Side-chain changes in a nanobody against a DUF1413 domain-containing protein

The starting design was a nanobody that sat with CDR2 against a helix end and adjoining loop of its target, a DUF1413 domain-containing protein from Pseudomonadota, while framework and CDR3 residues met the target's C-terminal end. All structures and binding outcomes here were computed, not measured.

Target sequence: MDASLLDRLRRHIEDRAPGEFHFPEVYGAGWKALPIGDRVRLGHAFLDAVRRGDLPGVEDTGRKADGGRIYRKIG

Starting nanobody: QWQLVESGGGLVQAGGSLRLSCTASGFTVSTVAMGWYRQTAGNEREWVAFISRSGKIFYADSVKGRFTISRDNAKNTVYLQMNSLKPEDTAVYYCAAPLGVSGRVSWGQGTPVTVSS

The two are predicted to dock like this:
């Protein structure tokens, strides 16, 4: 995941209430315009970033609902 | 090196008020997101209030309308004003930089609050 996108994601995450979310909610504008292959690739890249600790304060809940993995913002 | 130090906890009767303080050293509170959390014995730490760098404020549903988070940049301090306290608010309260300071999450030591009925 490039540094520009990661920084944008951090800002979007910071300005939302703590709680559960799906990745498209924080990706934001342009998600629906992406080819499905790009959505899958970005989804995997986001999960890897969370697991590496590149997104402090974001947890992988390990659950899926509504067709996507559930994350949690703790702060 | 940085630190967060909570203070202001104590024993209070239901319906009462307390103001918790969280003073930072080694970093400036306005440069990071800050939050208040609480923990009862045997339970996970739960989020109470959050303030972003830009000043956006969020509360857990259980405290909305009763608690107010604020930031005093001159004193490098974040406050939690707790009003209309209930016995269920009894917990150890922690402040934190939950999205990190230089990539690391920072926590204070905690300040106990007991609300008697």

Numbering runs sequentially along each chain, not by an antibody scheme. In CDR2, Arg53 formed a salt bridge with target Glu14, Ser52 and Lys56 hydrogen-bonded to target Asp15, and Phe50 lay against target Pro18 and Lys73. From the framework, Trp47 also touched that proline, and Tyr37 hydrogen-bonded to the backbone of target Ile74. Each mutant was made from the best design so far, the incumbent, and compared with it.

In A33G/F58H/R104K, Ala33 of CDR1 had touched target Glu14, Phe58 of CDR2 had lain along target Asp15, Arg16 and Ala17, and Arg104 of CDR3 had lacked a lasting contact. The mutant's predicted affinity increased greatly, and it became the incumbent. His58 hydrogen-bonded to the target's Asp15 backbone while staying against Arg16 and Ala17. Gly33 only grazed target Gly75, Lys104 stayed free, and binder Gly103 gained a backbone hydrogen bond with target Gly57. A ring able to bond to exposed backbone plausibly helped, although no change was isolated.

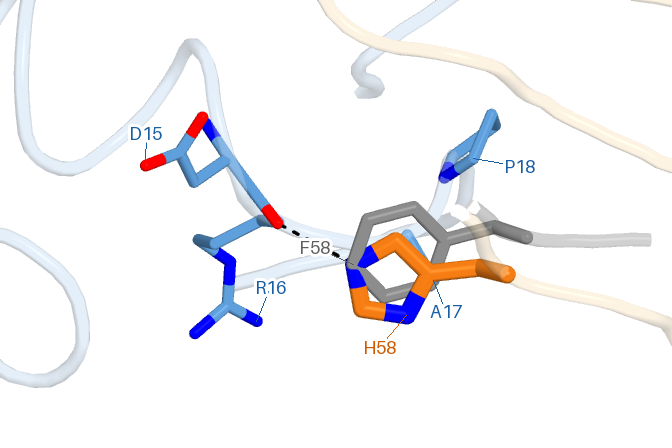
F58H beside target Asp15 to Pro18, with the old side chain gray, the new one orange and target residues blue. Here and below, any dashes link polar atoms that lie close in one sampled model; the text follows the consensus of the predictions, so the two can differ.

H58F/P98Q replaced that histidine and CDR3's Pro98, which had rested on target Pro56 and Gly75. The pair seemed to diminish predicted affinity and was set aside. Phe58 covered the same stretch without the hydrogen bond. Gln98 bonded to the backbone of target Ile74, but binder Tyr37 and Trp107 lost their packing against that residue. The new bond apparently did not repay these losses.

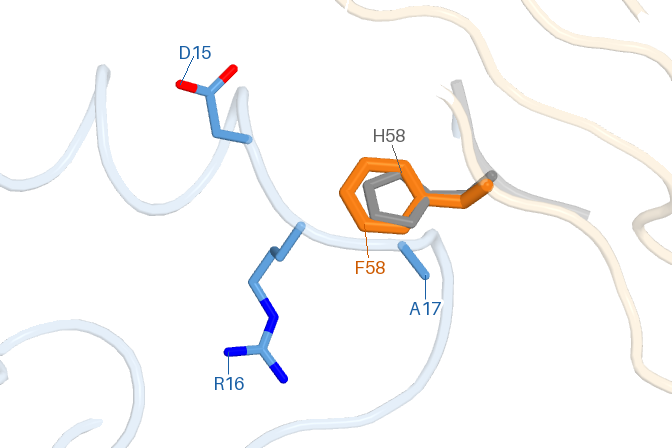
H58F beside target Asp15, Arg16 and Ala17.

G33Q/K56Y/H58Y enlarged Gly33, near target Gly75, along with Lys56 and His58, both in contact with target Asp15. This mutant was one to drop, predicted to bind far worse. Gln33 reached target Glu14 and bonded to the Gly75 backbone, while the tyrosines preserved their predecessors' contacts, including the hydrogen bond from position 58. The contacts did not explain the loss.

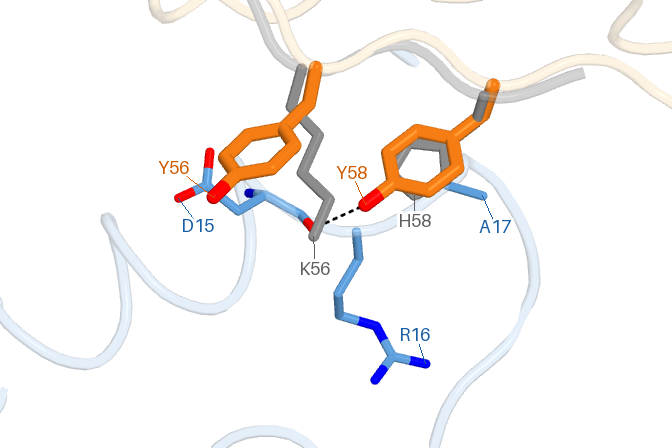
H58Y and K56Y with target Asp15, Arg16 and Ala17.

P98L/S102M altered CDR3, where Pro98 had met target Pro56 and Gly75 and Ser102 had brushed target Gly53. The prediction marked it as affinity-enhancing, and it became the incumbent. The pose shifted, leaving Leu98 on target Gly75 and Met102 just reaching target Pro56. Binder Tyr37 moved from target Ile74 to Gly75, and Phe50 traded target Lys73 and Gly75 for Arg16. Removing proline's backbone constraint may have let the nanobody settle differently, though methionine could share the credit.

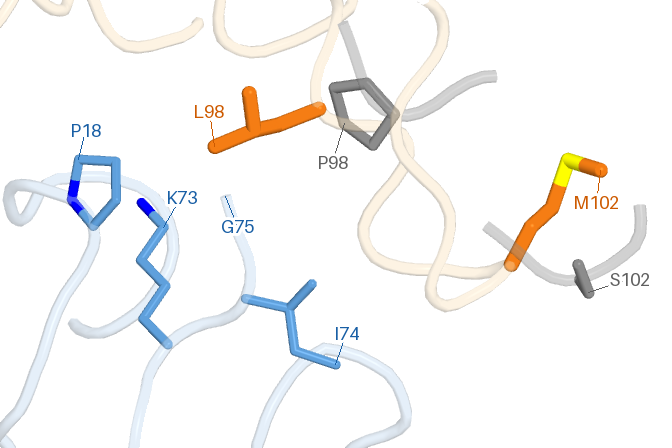
P98L and S102M with target Pro18 and Lys73 to Gly75, the old binder laid onto the new pose.

In S54R/L98P/G103A, Ser54 of CDR2 had hydrogen-bonded to target Asp15, Leu98 had touched target Gly75, and Gly103 had skimmed target Pro56 and Gly57. Computed affinity decreased sharply, and the incumbent stayed. In a shifted pose, Arg54 met target Arg11 and formed a salt bridge with Glu14, Pro98 lay on target Pro56, and Ala103 made a backbone bond with target Gly57. Losing the serine's bond or restoring the rigid proline may have outweighed these gains.

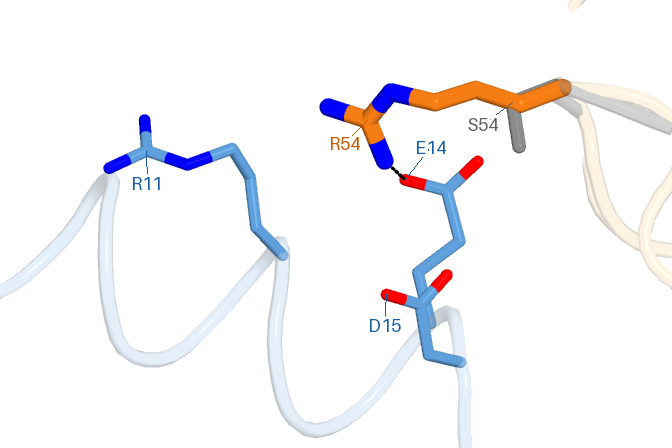
S54R with target Arg11, Glu14 and Asp15, the old binder laid onto the new pose.

G33R/V101L changed Gly33, by now without a stable contact, and CDR3's Val101, at the edge of target Pro56. It appeared to diminish modelled affinity severely and was discarded. No reliable pose emerged, so new contacts could not be read. Arginine may have been too bulky for a site that had held no side chain.

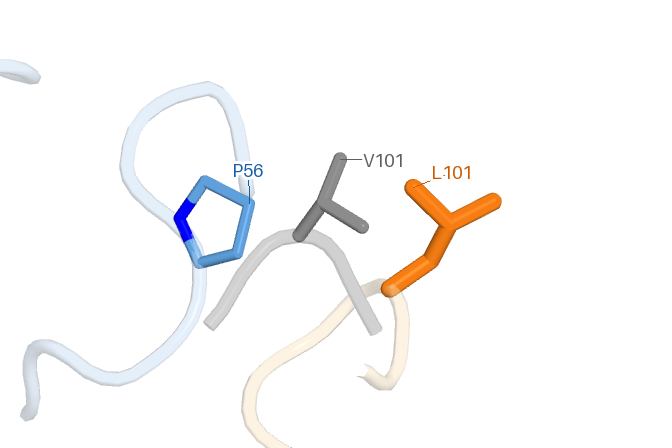
V101L beside target Pro56.

F50L/H58W changed Phe50, which had covered target Arg16 and Pro18, and His58, bonded to the backbone of target Asp15. The mutant was dropped, being expected to bind much worse. It could not be placed with confidence. Leucine lacks a flat face to lay against proline, and tryptophan may have crowded the target loop, so either could have been responsible.

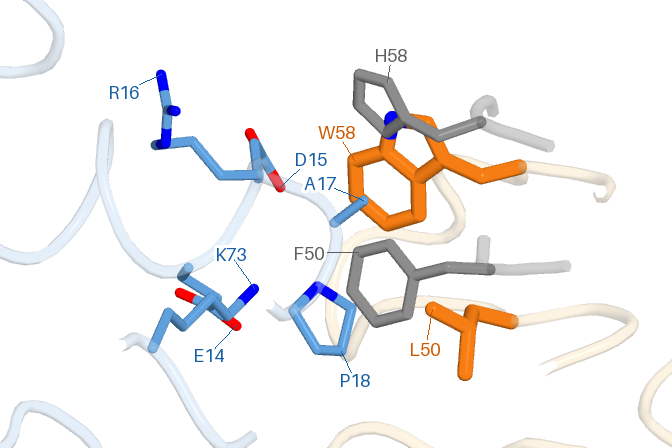
H58W and F50L with target Glu14 to Pro18 and Lys73.

H58M/V101W replaced His58, along target Asp15 to Ala17, and Val101, lightly against target Pro56. The computed verdict was strongly affinity-reducing, and neither change was kept. The binding position was uncertain. Methionine's side chain cannot donate histidine's hydrogen bond, a likely cost that could not be separated from the tryptophan's effect.

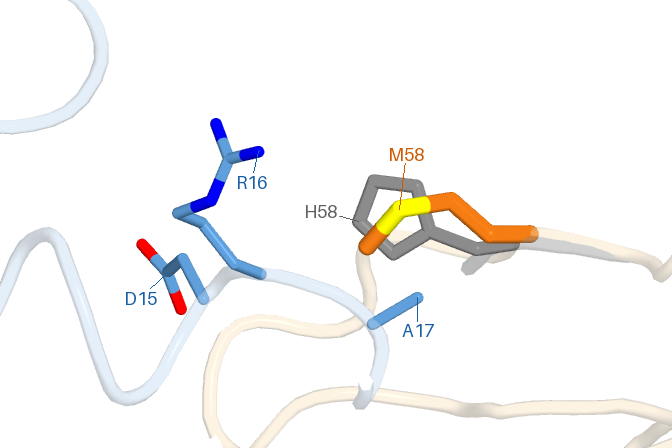
H58M beside target Asp15, Arg16 and Ala17.

L98N/V101D put polar groups where Leu98 had contacted target Gly75 and Val101 had grazed target Pro56. Predicted affinity fell steeply, leaving the incumbent in place. There was no dependable pose to inspect. Asparagine and aspartate are costly to strip of water, and these largely nonpolar target residues probably offered little in return.

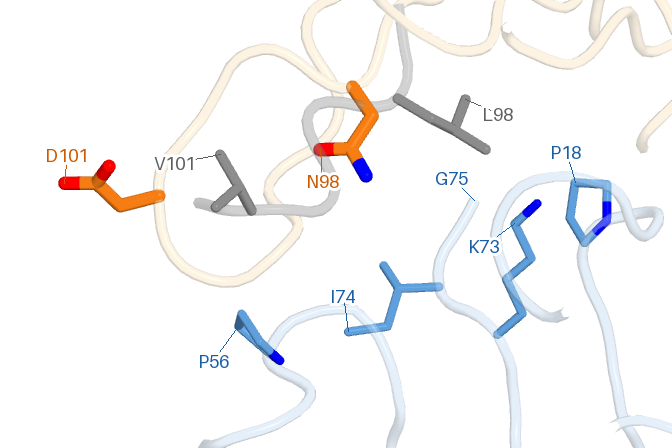
L98N and V101D laid onto the earlier pose, with target Pro18, Pro56 and Lys73 to Gly75.

In F50T/S52R, Phe50 had lain on target Arg16 and Pro18, and Ser52 had hydrogen-bonded to target Asp15. The changes seemed to weaken predicted binding greatly and were not retained. The complex had no well-defined arrangement. Threonine offers much less packing surface, and arginine, despite a charge suited to aspartate, was perhaps too long for serine's place.

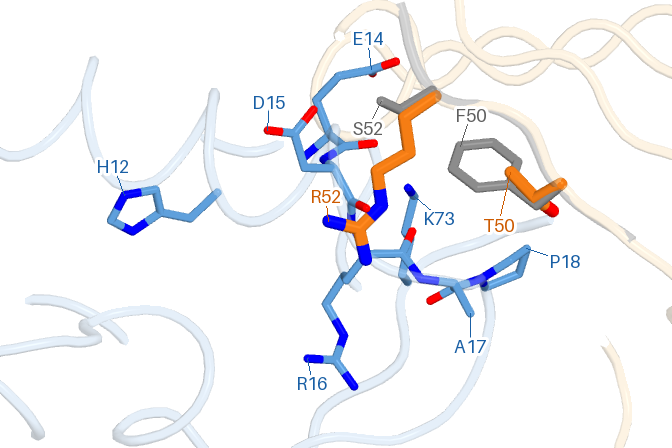
F50T and S52R laid onto the earlier pose, with target residues including Asp15, Arg16 and Pro18.

S54R/L99I/M102R changed Ser54, bonded to target Asp15, Leu99, which had no persistent partner, and Met102, just reaching target Pro56. It was a mutant to drop, modelled as binding far worse. Arg54 formed salt bridges with target Glu14 and Asp15 and bonded to the Arg11 backbone. Ile99 stayed free, and Arg102 only skimmed target Gly53, Pro56 and Gly57. These contacts did not account for the decline, but both mutants carrying Arg54 fared badly, suggesting that a short hydroxyl suited the site better than a flexible cation.

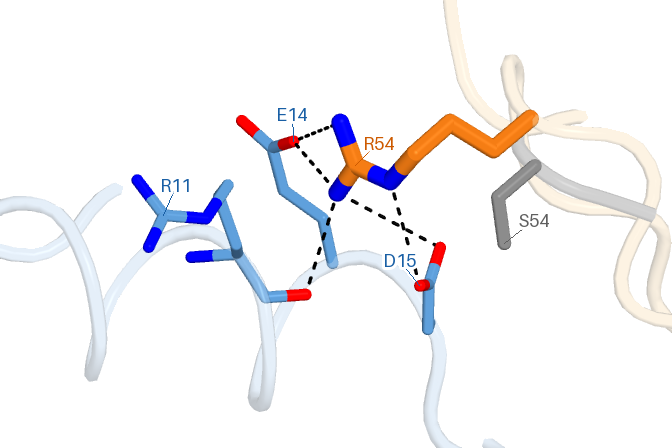
S54R beside target Arg11, Glu14 and Asp15.

F50K/S52Y exchanged the Phe50 ring over target Arg16 and Pro18 and the Ser52 hydroxyl at target Asp15. It was classed as strongly affinity-reducing in the prediction, and the incumbent held. No trustworthy pose was found. Lysine may have been repelled by target Arg16, while tyrosine would carry its hydroxyl much farther out than serine had.

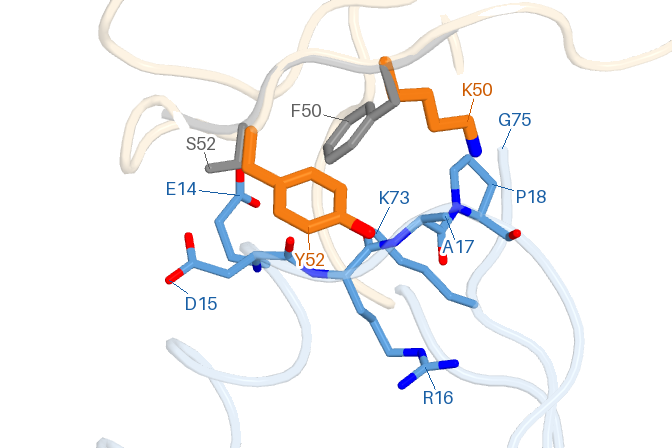
S52Y and F50K laid onto the earlier pose, with target Glu14 to Pro18, Lys73 and Gly75.

H58F/L98P restored the starting residues in place of His58, bonded to target Asp15, and Leu98, against target Gly75. The mutant's expected affinity decreased, and it was not carried forward. Phe58 made no hydrogen bond, and the pose shifted, returning Pro98 to target Pro56 and Tyr37 to target Ile74. Binder Ser52 also lost its packing against target Asp15. A looser hold on that aspartate was a plausible cause.

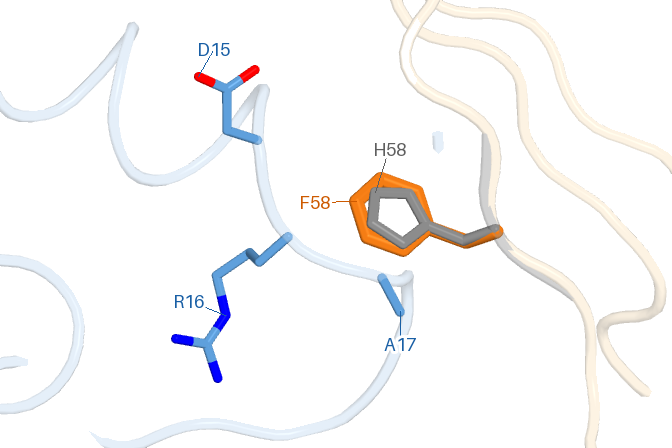
H58F with target Asp15, Arg16 and Ala17, the old binder laid onto the new pose.

H58F/M102S paired the same histidine replacement with a reversal at Met102, which had brushed target Pro56. It seemed to diminish computed affinity greatly and was rejected. Phe58 again lacked the backbone bond, Ser102 grazed target Gly53, and binder Phe50 left target Arg16 for Lys73 and Gly75. Every return to Phe58 had accompanied a decline, supporting a role for histidine, though Met102 may have mattered more than its faint contact implied.

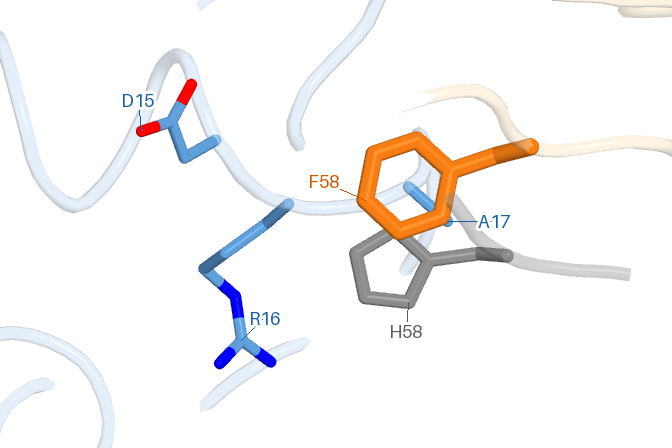
H58F alongside target Asp15, Arg16 and Ala17.

In G33D/R53G/S54T, Gly33 had made no regular contact, Arg53 had lightly touched target Glu14, and Ser54 had bonded to target Asp15. The mutant was dropped, with far worse predicted binding. Its placement remained unresolved. Adding a negative charge and removing a positive one near these acidic target residues was probably unfavorable.

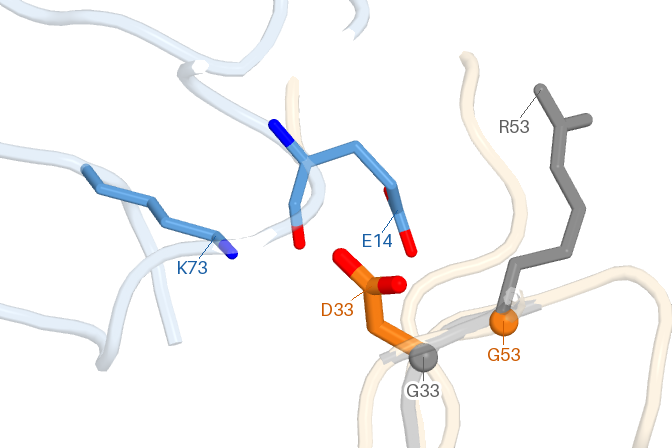
G33D and R53G laid onto the earlier pose, with target Glu14 and Lys73.

L98I/V101F changed Leu98, against target Gly75, and Val101, at the fringe of target Pro56. The prediction marked the pair as affinity-enhancing, and it became the incumbent. Ile98 packed against target Ile74, while Phe101 still only brushed Pro56. Meeting a hydrophobic side chain instead of glycine may have buried more nonpolar surface, although the changes were not tested apart.

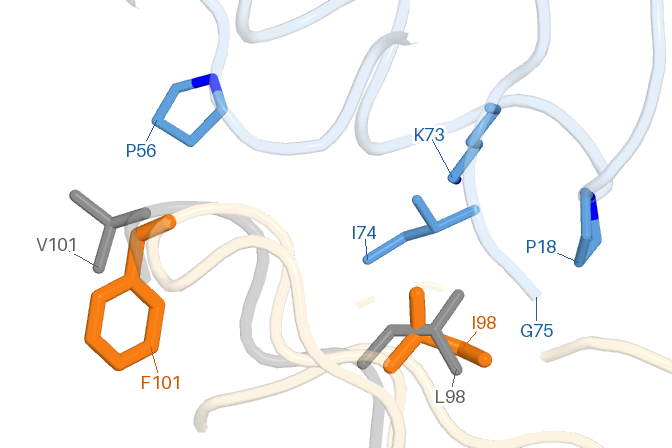
L98I and V101F with target Pro18, Pro56 and Lys73 to Gly75.

That mutant was the best overall. It carried A33G/F58H/P98I/V101F/S102M/R104K relative to the start and was predicted to bind far better, with a confidently modelled interface.

Final nanobody: QWQLVESGGGLVQAGGSLRLSCTASGFTVSTVGMGWYRQTAGNEREWVAFISRSGKIHYADSVKGRFTISRDNAKNTVYLQMNSLKPEDTAVYYCAAILGFMGKVSWGQGTPVTVSS

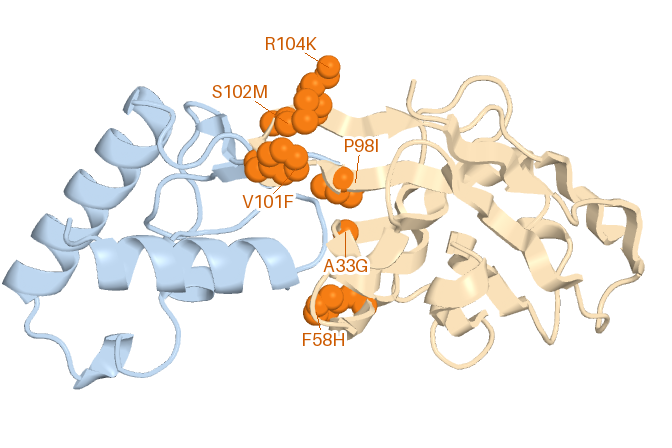
The whole final complex, with the target pale blue, the binder pale orange and side chains that differ from the start as orange spheres.

The predictions favored a binder that held the target's Glu14 to Pro18 stretch with compact polar groups and aromatic rings. Target Asp15 took side-chain hydrogen bonds from Ser52 and Ser54, a backbone bond from His58 and packing from Lys56, while binder Arg53 paired with target Glu14. Binder Trp47 and Phe50 covered target Arg16 to Pro18. At the target's Ile74 and Gly75, the preference was for nonpolar packing, supplied by Tyr37, Ile98 and Val105. Nearby, binder Gly100 made a backbone bond with target Gly57, and hydrophobic residues at 101 and 102 accompanied gains despite little contact.

The predictions argued against large or charged residues at binder position 33, losing the ring at 50, enlarging the serines at 52 and 54, replacing His58, and putting proline or a polar residue at 98. Because changes always came in combination, these remained inferences about individual positions. Extra salt bridges and hydrogen bonds were not enough to improve predicted affinity, since several mutants gained them and still fell behind.